Mutations of a minibinder against a DUF2442 domain

A tryptophan on a β-strand was the most distinctive residue of the site studied in the DUF2442 domain-containing protein from Massilia. Near it lay a proline-histidine loop and a short helix bearing an isoleucine. The binder was a miniprotein of 71 residues. All structures and changes in binding described here were computed, not measured.

Target sequence: MDGIYFSCADVTSLSPHGFWLQCGEEELYLPFVEFPVFEHATIAQICRVRCVSTGRVYWPELDVDLTLEAIRNPMAYPRDSMNYDC

Starting binder sequence: MLSKKEILEEFKKEDPNGLNIWEEEGDIWIALVIVDGEEYEFIFKSSDIENLTIKELLKEMIKRAKELENQ

Structure prediction before any mutation:
């Protein structure tokens, strides 16, 4: 047992319209239209992402906490619990 | 449910100068930009681009690509 190893989230690529996040074997797309907090963020701020628990990721410089389910289905996930109302 | 390839193709329709960047080895980034139907590839260190927004980087890459066309 490796104990604690959290290489579960990496930003793999970016475009002017959104970015891709690799979580385990899954690559998820975060469009800026659905997640506007990232639209004016620097490349470093977007790329500095951590796994905080199974199925949750956090951007410390932006103070954004998202579940993978919210990324997969942004229209279905409750937005009032997310810090992206900017 | 669009794949990454399909999403990138839609971006070319909306923004013909599309940009896609990715990290290769932790400190190296590769940027692809399309200018006048031609693809250009640029290589950066993270320190060179990390404080830019992606849109700011796109503007710089389009400028560099046009300079290469005029050489």
């Amino acid at each position: 047992m490796d104990g604690i190893y959290f290489s579960c989230a990496d930003v793999t690529s970016l475009s002017p319209h959104g970015f891709w996040l690799q979580c385990g074997e899954e690559e998820l797309y975060l469009p800026f239209v659905e997640f506007p907090v990232f639209e004016h963020a620097t490349i470093a701020q977007i790329c500095r992402v951590r796994c905080v628990s199974t199925g949750r990721v956090y951007w410390p410089e932006l103070d954004v906490d998202l579940t993978l389910e919210a990324i997969r289905n942004p229209m279905a996930y409750p937005r009032d619990s997310m810090n992206y109302d900017c | 449910m669009l794949s990454k390839k399909e999403i990138l193709e839609e971006f070319k329709k909306e923004d013909p100068n599309g940009l896609n960047i990715w990290e290769e080895e932790g400190d190296i980034w590769i940027a692809l930009v399309i200018v006048d139907g031609e693809e250009y590839e640029f290589i950066f260190k993270s320190s060179d681009i990390e404080n830019l927004t992606i849109k700011e980087l796109l503007k710089e890459m389009i400028k560099r690509a046009k300079e290469l066309e005029n050489q």

In the starting model, the binder's first helix covered target Trp20, and its first strand paired with the target backbone through Ile21 and target Leu14. A binder loop hydrogen-bonded to the backbone around target Ile43, while Ile54, in the second helix, lay against target Leu14, Ser15, Pro16 and Phe32. Each mutant was built on and compared with the best design so far, termed the template.

1. Engineered into the template, the F11Y/E23S mutations were predicted to preserve binding. In the first helix, Tyr11 kept target Ser15 and Tyr29 but lost the contacts that phenylalanine had made with His17 and Trp20. Binder Ser23, like the glutamate, only grazed target Thr12. Neither mutation was retained.

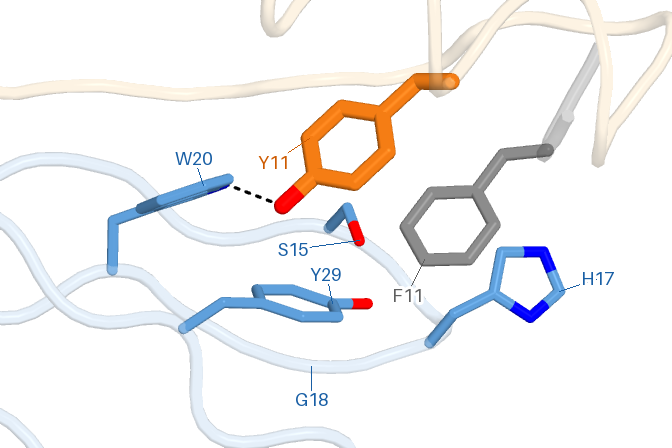
F11Y beside target Ser15, His17, Trp20 and Tyr29, with the old side chain in gray, the new one in orange and target residues in blue. Dashes in these pictures mark polar contacts in a single prediction; the description keeps to bonds found in a majority of the models.

2. N20T/L52E likely left complex formation unaffected, and the template stood. On the binder's first strand, Thr20 skimmed the target as lightly as asparagine had. Binder Glu52 kept the hydrogen bond to target Ile43; since this joined backbone to backbone, it probably depended little on the side chain.

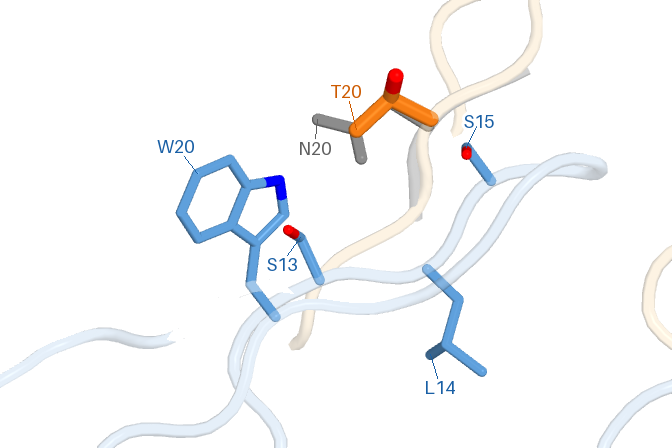
N20T with target Ser13, Leu14, Ser15 and Trp20.

3. Carrying F11H/L52H, the binder was probably no different in strength from the template, which was kept. Binder His11 gave up target Ser15 and Trp20, stayed against His17 and Tyr29, and hydrogen-bonded to the latter, perhaps offsetting the loss. Binder His52 again maintained the backbone bond to target Ile43.

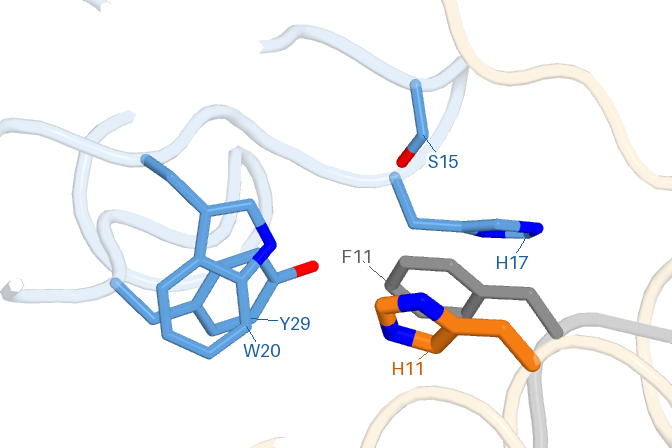
F11H with target Ser15, His17, Trp20 and Tyr29.

4. Predicted binding by the I21V/W22F mutant resembled that of the template, and it was set aside. The shorter Val21 lost its side-chain contacts with target Leu14 and Ile43 but kept the backbone bond to Leu14. Binder Phe22 covered target Ser13 as tryptophan had. Strand pairing seemed to matter more here than side-chain bulk.

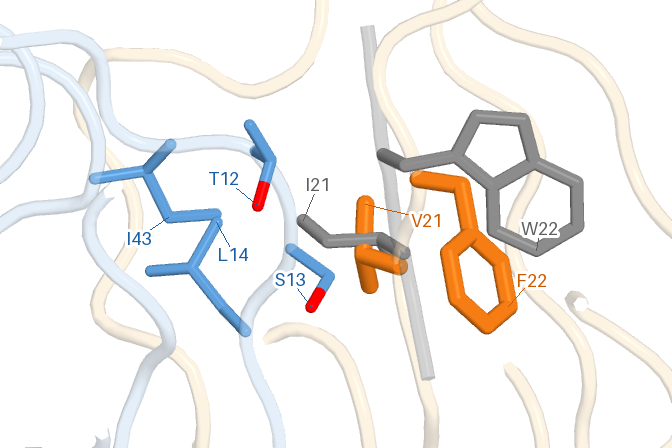
I21V/W22F with target Thr12, Ser13, Leu14 and Ile43.

5. For mutant L19R/I54V, computed target binding was preserved, leaving the template unchanged. Binder Arg19 lost leucine's contact with target Pro16 and only brushed Leu14. Binder Val54 withdrew from target Ser15 and Pro16 but still met Leu14 and Phe32, suggesting that a smaller aliphatic residue sufficed in this hydrophobic patch.

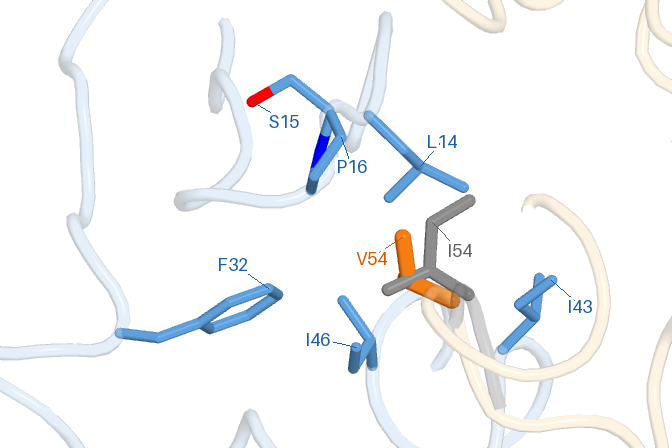
I54V with target Leu14, Ser15, Pro16, Phe32 and Ile43.

6. Carrying N51S/I54Y, the binder was expected to bind worse than the template and was discarded. Loop residue Ser51, like asparagine, made only glancing contact with target Thr42. Binder Tyr54 kept target Pro16 but lost Leu14, Ser15 and Phe32. The rigid, polar-tipped ring may have fitted the patch poorly, although it was not tested alone.

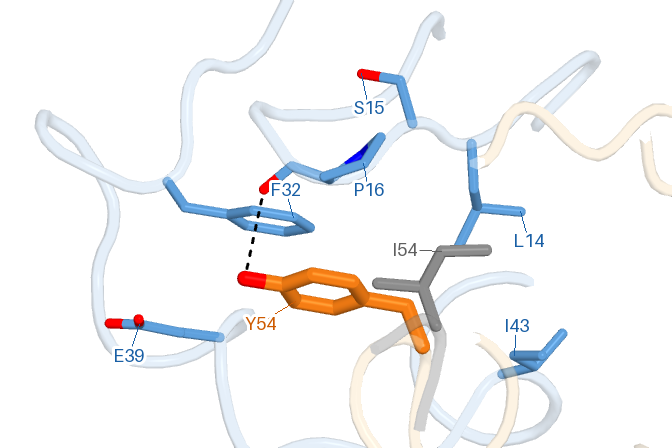
I54Y with target Leu14, Ser15, Pro16, Phe32 and Ile43.

7. Introduced into the template, G18T/E23P tightened predicted binding. Binder Gly18 had made no steady contact, whereas Thr18 lightly touched target Pro16 and His17. Binder Pro23 grazed target Val11 as well as Thr12. Elsewhere, binder Trp29 gained target Ile43, while Leu57 lost it and Lys4 lost its salt bridge to target Glu27. These shifts did not readily explain the gain; both new residues restrict the backbone and may have steadied the pairing strand. This mutant became the template.

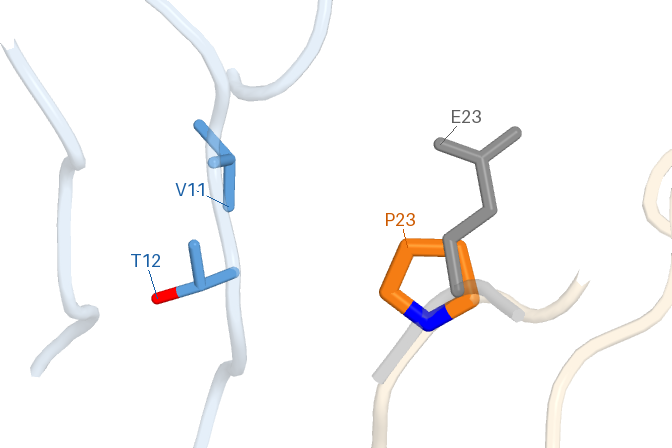
E23P with target Val11 and Thr12.

8. M1P/E50K likely had no appreciable effect on complex formation and was not adopted. At the binder's N-terminus, proline loosened methionine's contact with target Glu27. In the loop, Lys50 lost the backbone bond to target Ile43 but kept both the bond and the packing with Ala44. A negative charge therefore appeared unnecessary at this position.

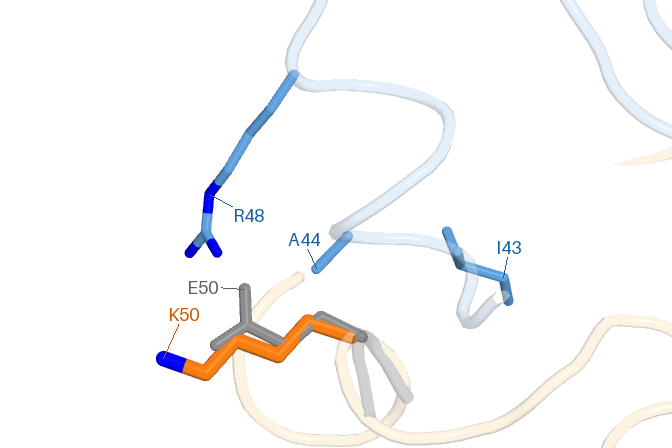
E50K with target Ile43, Ala44 and Arg48.

9. With I7V/F11H, the binder was probably as strong as the template, which remained in place. Binder Val7 scarcely reached target Trp20, against which isoleucine had rested, and His11 kept target His17 but not Ser15. The first helix evidently tolerated lighter contact with this face.

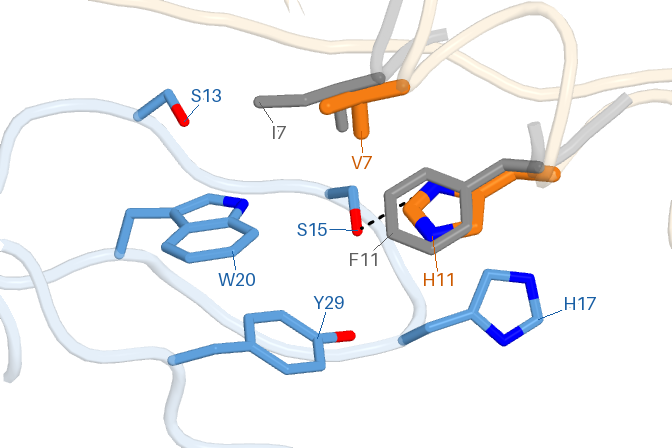
I7V/F11H with target Ser13, Ser15, His17, Trp20 and Tyr29.

10. Modelled binding by the D15T/E50L mutant trailed that of the template, and both mutations were dropped. In the loop after the first helix, Thr15 lost aspartate's faint contact with target His17. Binder Leu50 kept target Ala44 but exchanged its backbone bond to Ile43 for one to Thr42. Binder Ile7 also left target Trp20, and Phe11 left Ser15 and His17. Because Lys50 had lost the Ile43 bond harmlessly, disturbance of the first helix was a plausible cause.

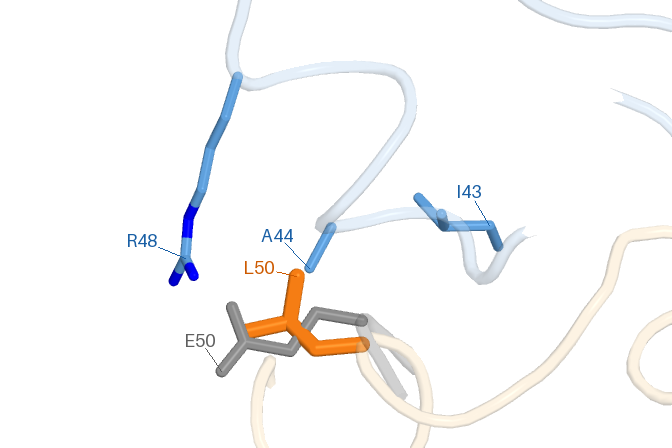
E50L with target Ile43, Ala44 and Arg48.

11. For mutant D15N/N20L, predicted target binding was enhanced. Binder Asn15 remained in slight contact with target His17, but without aspartate's charge. Binder Leu20 settled against target Ser13 and Trp20, where asparagine had only skimmed the strand. A larger nonpolar side chain could cover the indole ring in a way that threonine had not, which may explain the gain, though a contribution from Asn15 could not be excluded. Both mutations were carried forward.

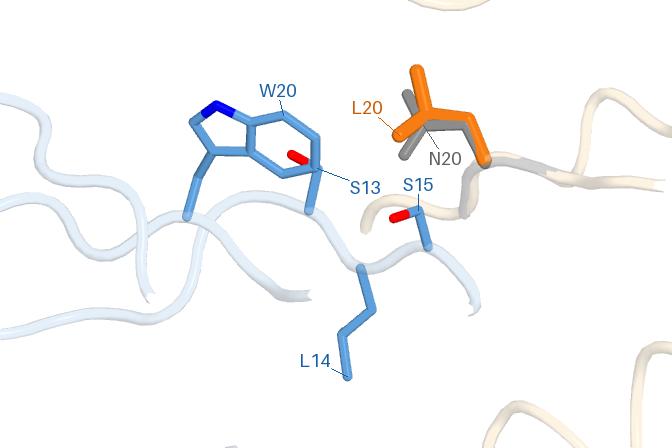
N20L with target Ser13, Leu14, Ser15 and Trp20.

12. Bearing L19K/I49F, the binder was predicted to bind far worse than the template and was rejected. Binder Lys19 retained only a trace of leucine's contact with target Pro16, and loop residue Phe49 hardly reached target Ile43, which isoleucine had packed against. Binder Ile21 and Glu50 also lost their hold on Ile43, and Leu20 left target Trp20. As arginine had been tolerated at position 19, the bulky Phe49 was the likelier cause, though this was not isolated.

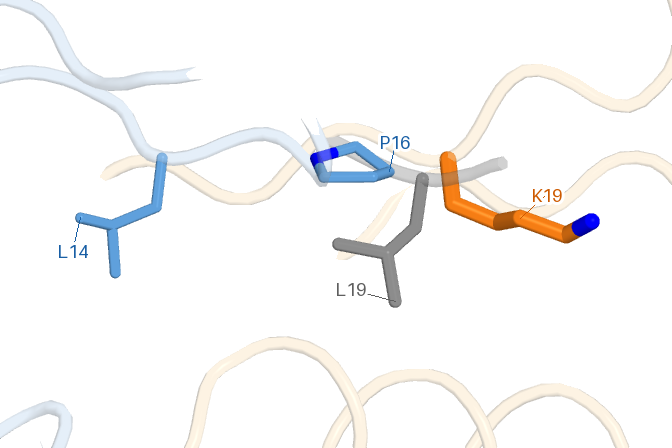
L19K with target Leu14 and Pro16.

13. Built into the template, L19M/I54M strengthened computed binding. Binder Met19 kept the contact with target Pro16. Binder Met54 retained target Leu14, Ser15 and Pro16 and traded Phe32 for Ile43, which binder Ile21 relinquished. Binder Asn15 also settled against target His17. Flexible, unbranched methionine may have suited the space between the target's strand and helix, but the two mutations could not be separated. Together they entered the template.

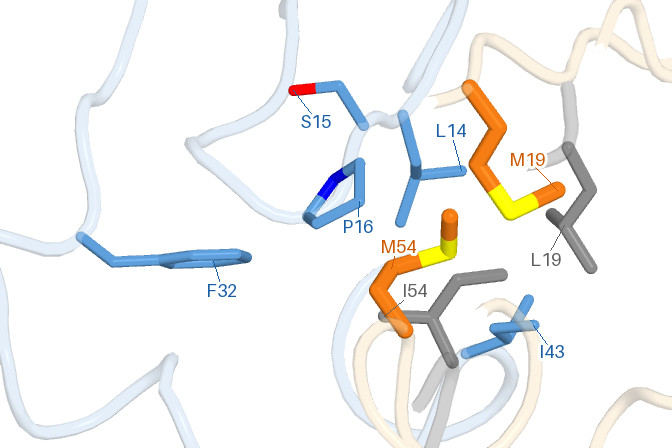
L19M/I54M with target Leu14, Ser15, Pro16, Phe32 and Ile43.

14. I21L/L68I likely left complex formation unchanged and was not kept. Binder Leu21 preserved the backbone bond to target Leu14 while its side chain shifted from Leu14 to Ile43, apparently an even exchange. Position 68, in the binder's second helix, made no lasting target contact with either residue.

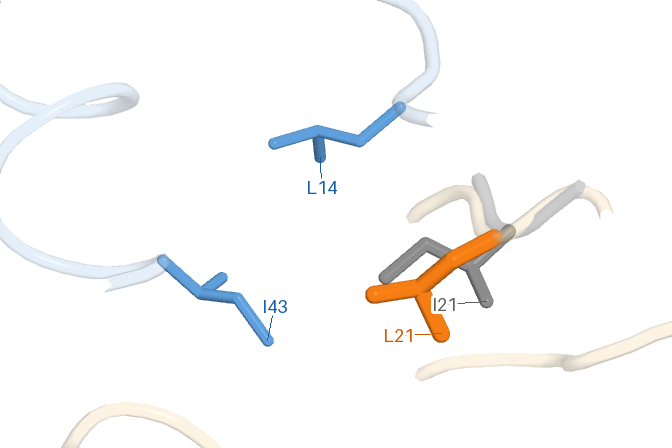
I21L with target Leu14 and Ile43.

15. Carrying W22L/M54F, the binder was probably much weaker than the template and was discarded. Binder Leu22 still met target Ser13. Binder Phe54 kept target Leu14, Ser15 and Pro16 but lost Ile43. Despite some gains elsewhere, binder Asn15 and Thr18 lost target His17, and Met19 lost Pro16. As with tyrosine, a ring at position 54 may have fitted badly, here pushing the binder off the target loop. Loss of the aromatic residue at position 22 could also have contributed.

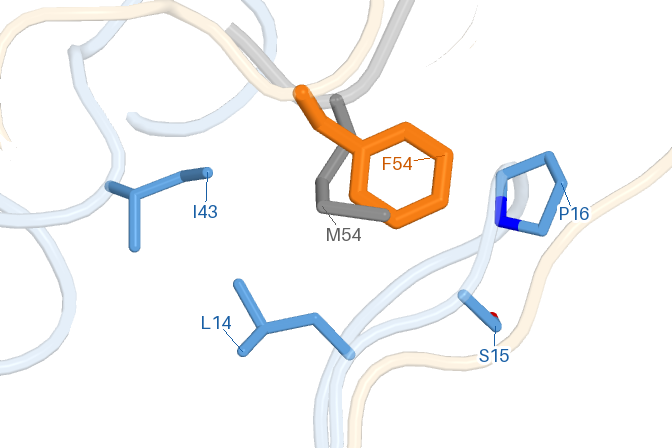
M54F with target Leu14, Ser15, Pro16 and Ile43.

16. Expected binding by the F11Q/I21L mutant matched that of the template, which was retained. Binder Gln11 kept target His17 but lost Ser15 and Trp20, and Leu21 again turned from target Leu14 toward Ile43. A new hydrogen bond from binder Asn15 to target His17 may have compensated for the missing ring.

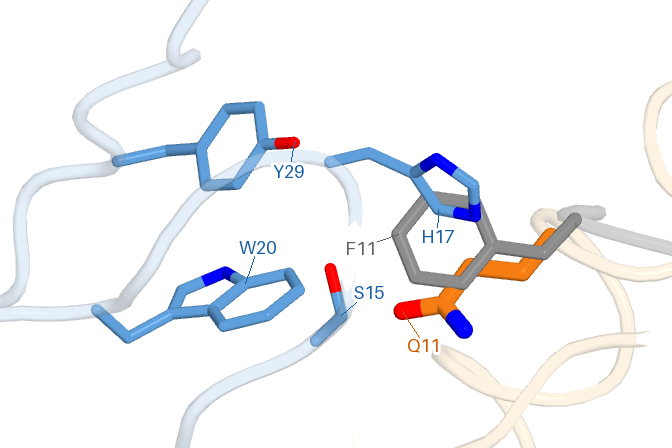
F11Q with target Ser15, His17, Trp20 and Tyr29.

17. For mutant M1P/F11H, predicted target binding was maintained, and the template stood. Binder Pro1 was marginal to the interface, as methionine had been. Binder His11 held target His17 while releasing Ser15 and Trp20, and Asn15 again hydrogen-bonded to His17. Position 11 thus seemed to accept polar residues readily.

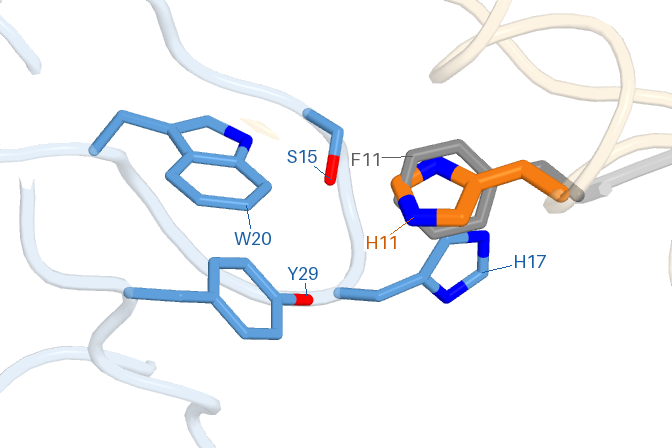
F11H in the later template, with target Ser15, His17, Trp20 and Tyr29.

The best design was mutant 13, which carried D15N/G18T/L19M/N20L/E23P/I54M relative to the start. Its predicted binding was far better than that of the starting binder, and its interface was modelled with confidence.

Final binder sequence: MLSKKEILEEFKKENPNTMLIWPEEGDIWIALVIVDGEEYEFIFKSSDIENLTMKELLKEMIKRAKELENQ

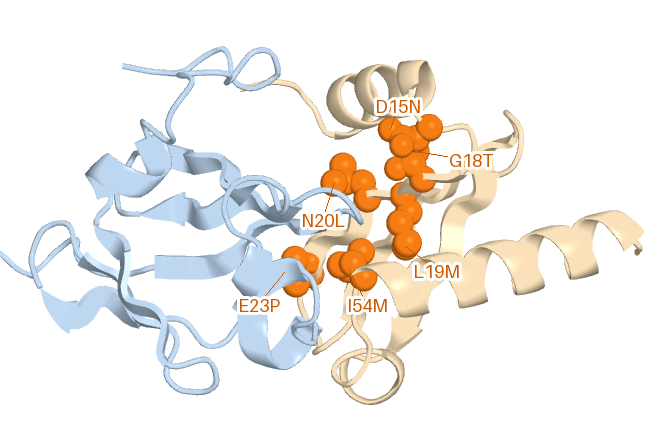
The final complex, with the target in pale blue, the binder in pale orange and side chains that differ from the start as orange spheres.

Overall, the predictions favored a binder anchored by backbone hydrogen bonds, from position 21 to target Leu14 and from loop positions 50 and 52 to target Ile43 and Ala44. Isoleucine, valine or leucine served at 21, and position 52 accepted varied side chains. Around these anchors, the preferred binder residues were nonpolar: leucine at 20 against target Trp20, methionine at 19 against Pro16, an aromatic residue at 22 over Ser13, isoleucine at 49 against Ile43, and an aliphatic residue at 54, with methionine in the best design. Small, neutral polar residues, binder Asn15 and Thr18, suited target His17, and proline was accommodated at 23. Binder Trp29 and the salt bridge from Lys55 to target Glu39 completed the interface but were never varied, while changes at positions 1, 7 and 11 offered little.

The predictions argued most consistently against aromatic rings at binder position 54, and more tentatively against phenylalanine at 49 and the combination D15T/E50L. Because every mutation was made with a partner, these preferences remained inferences about individual residues.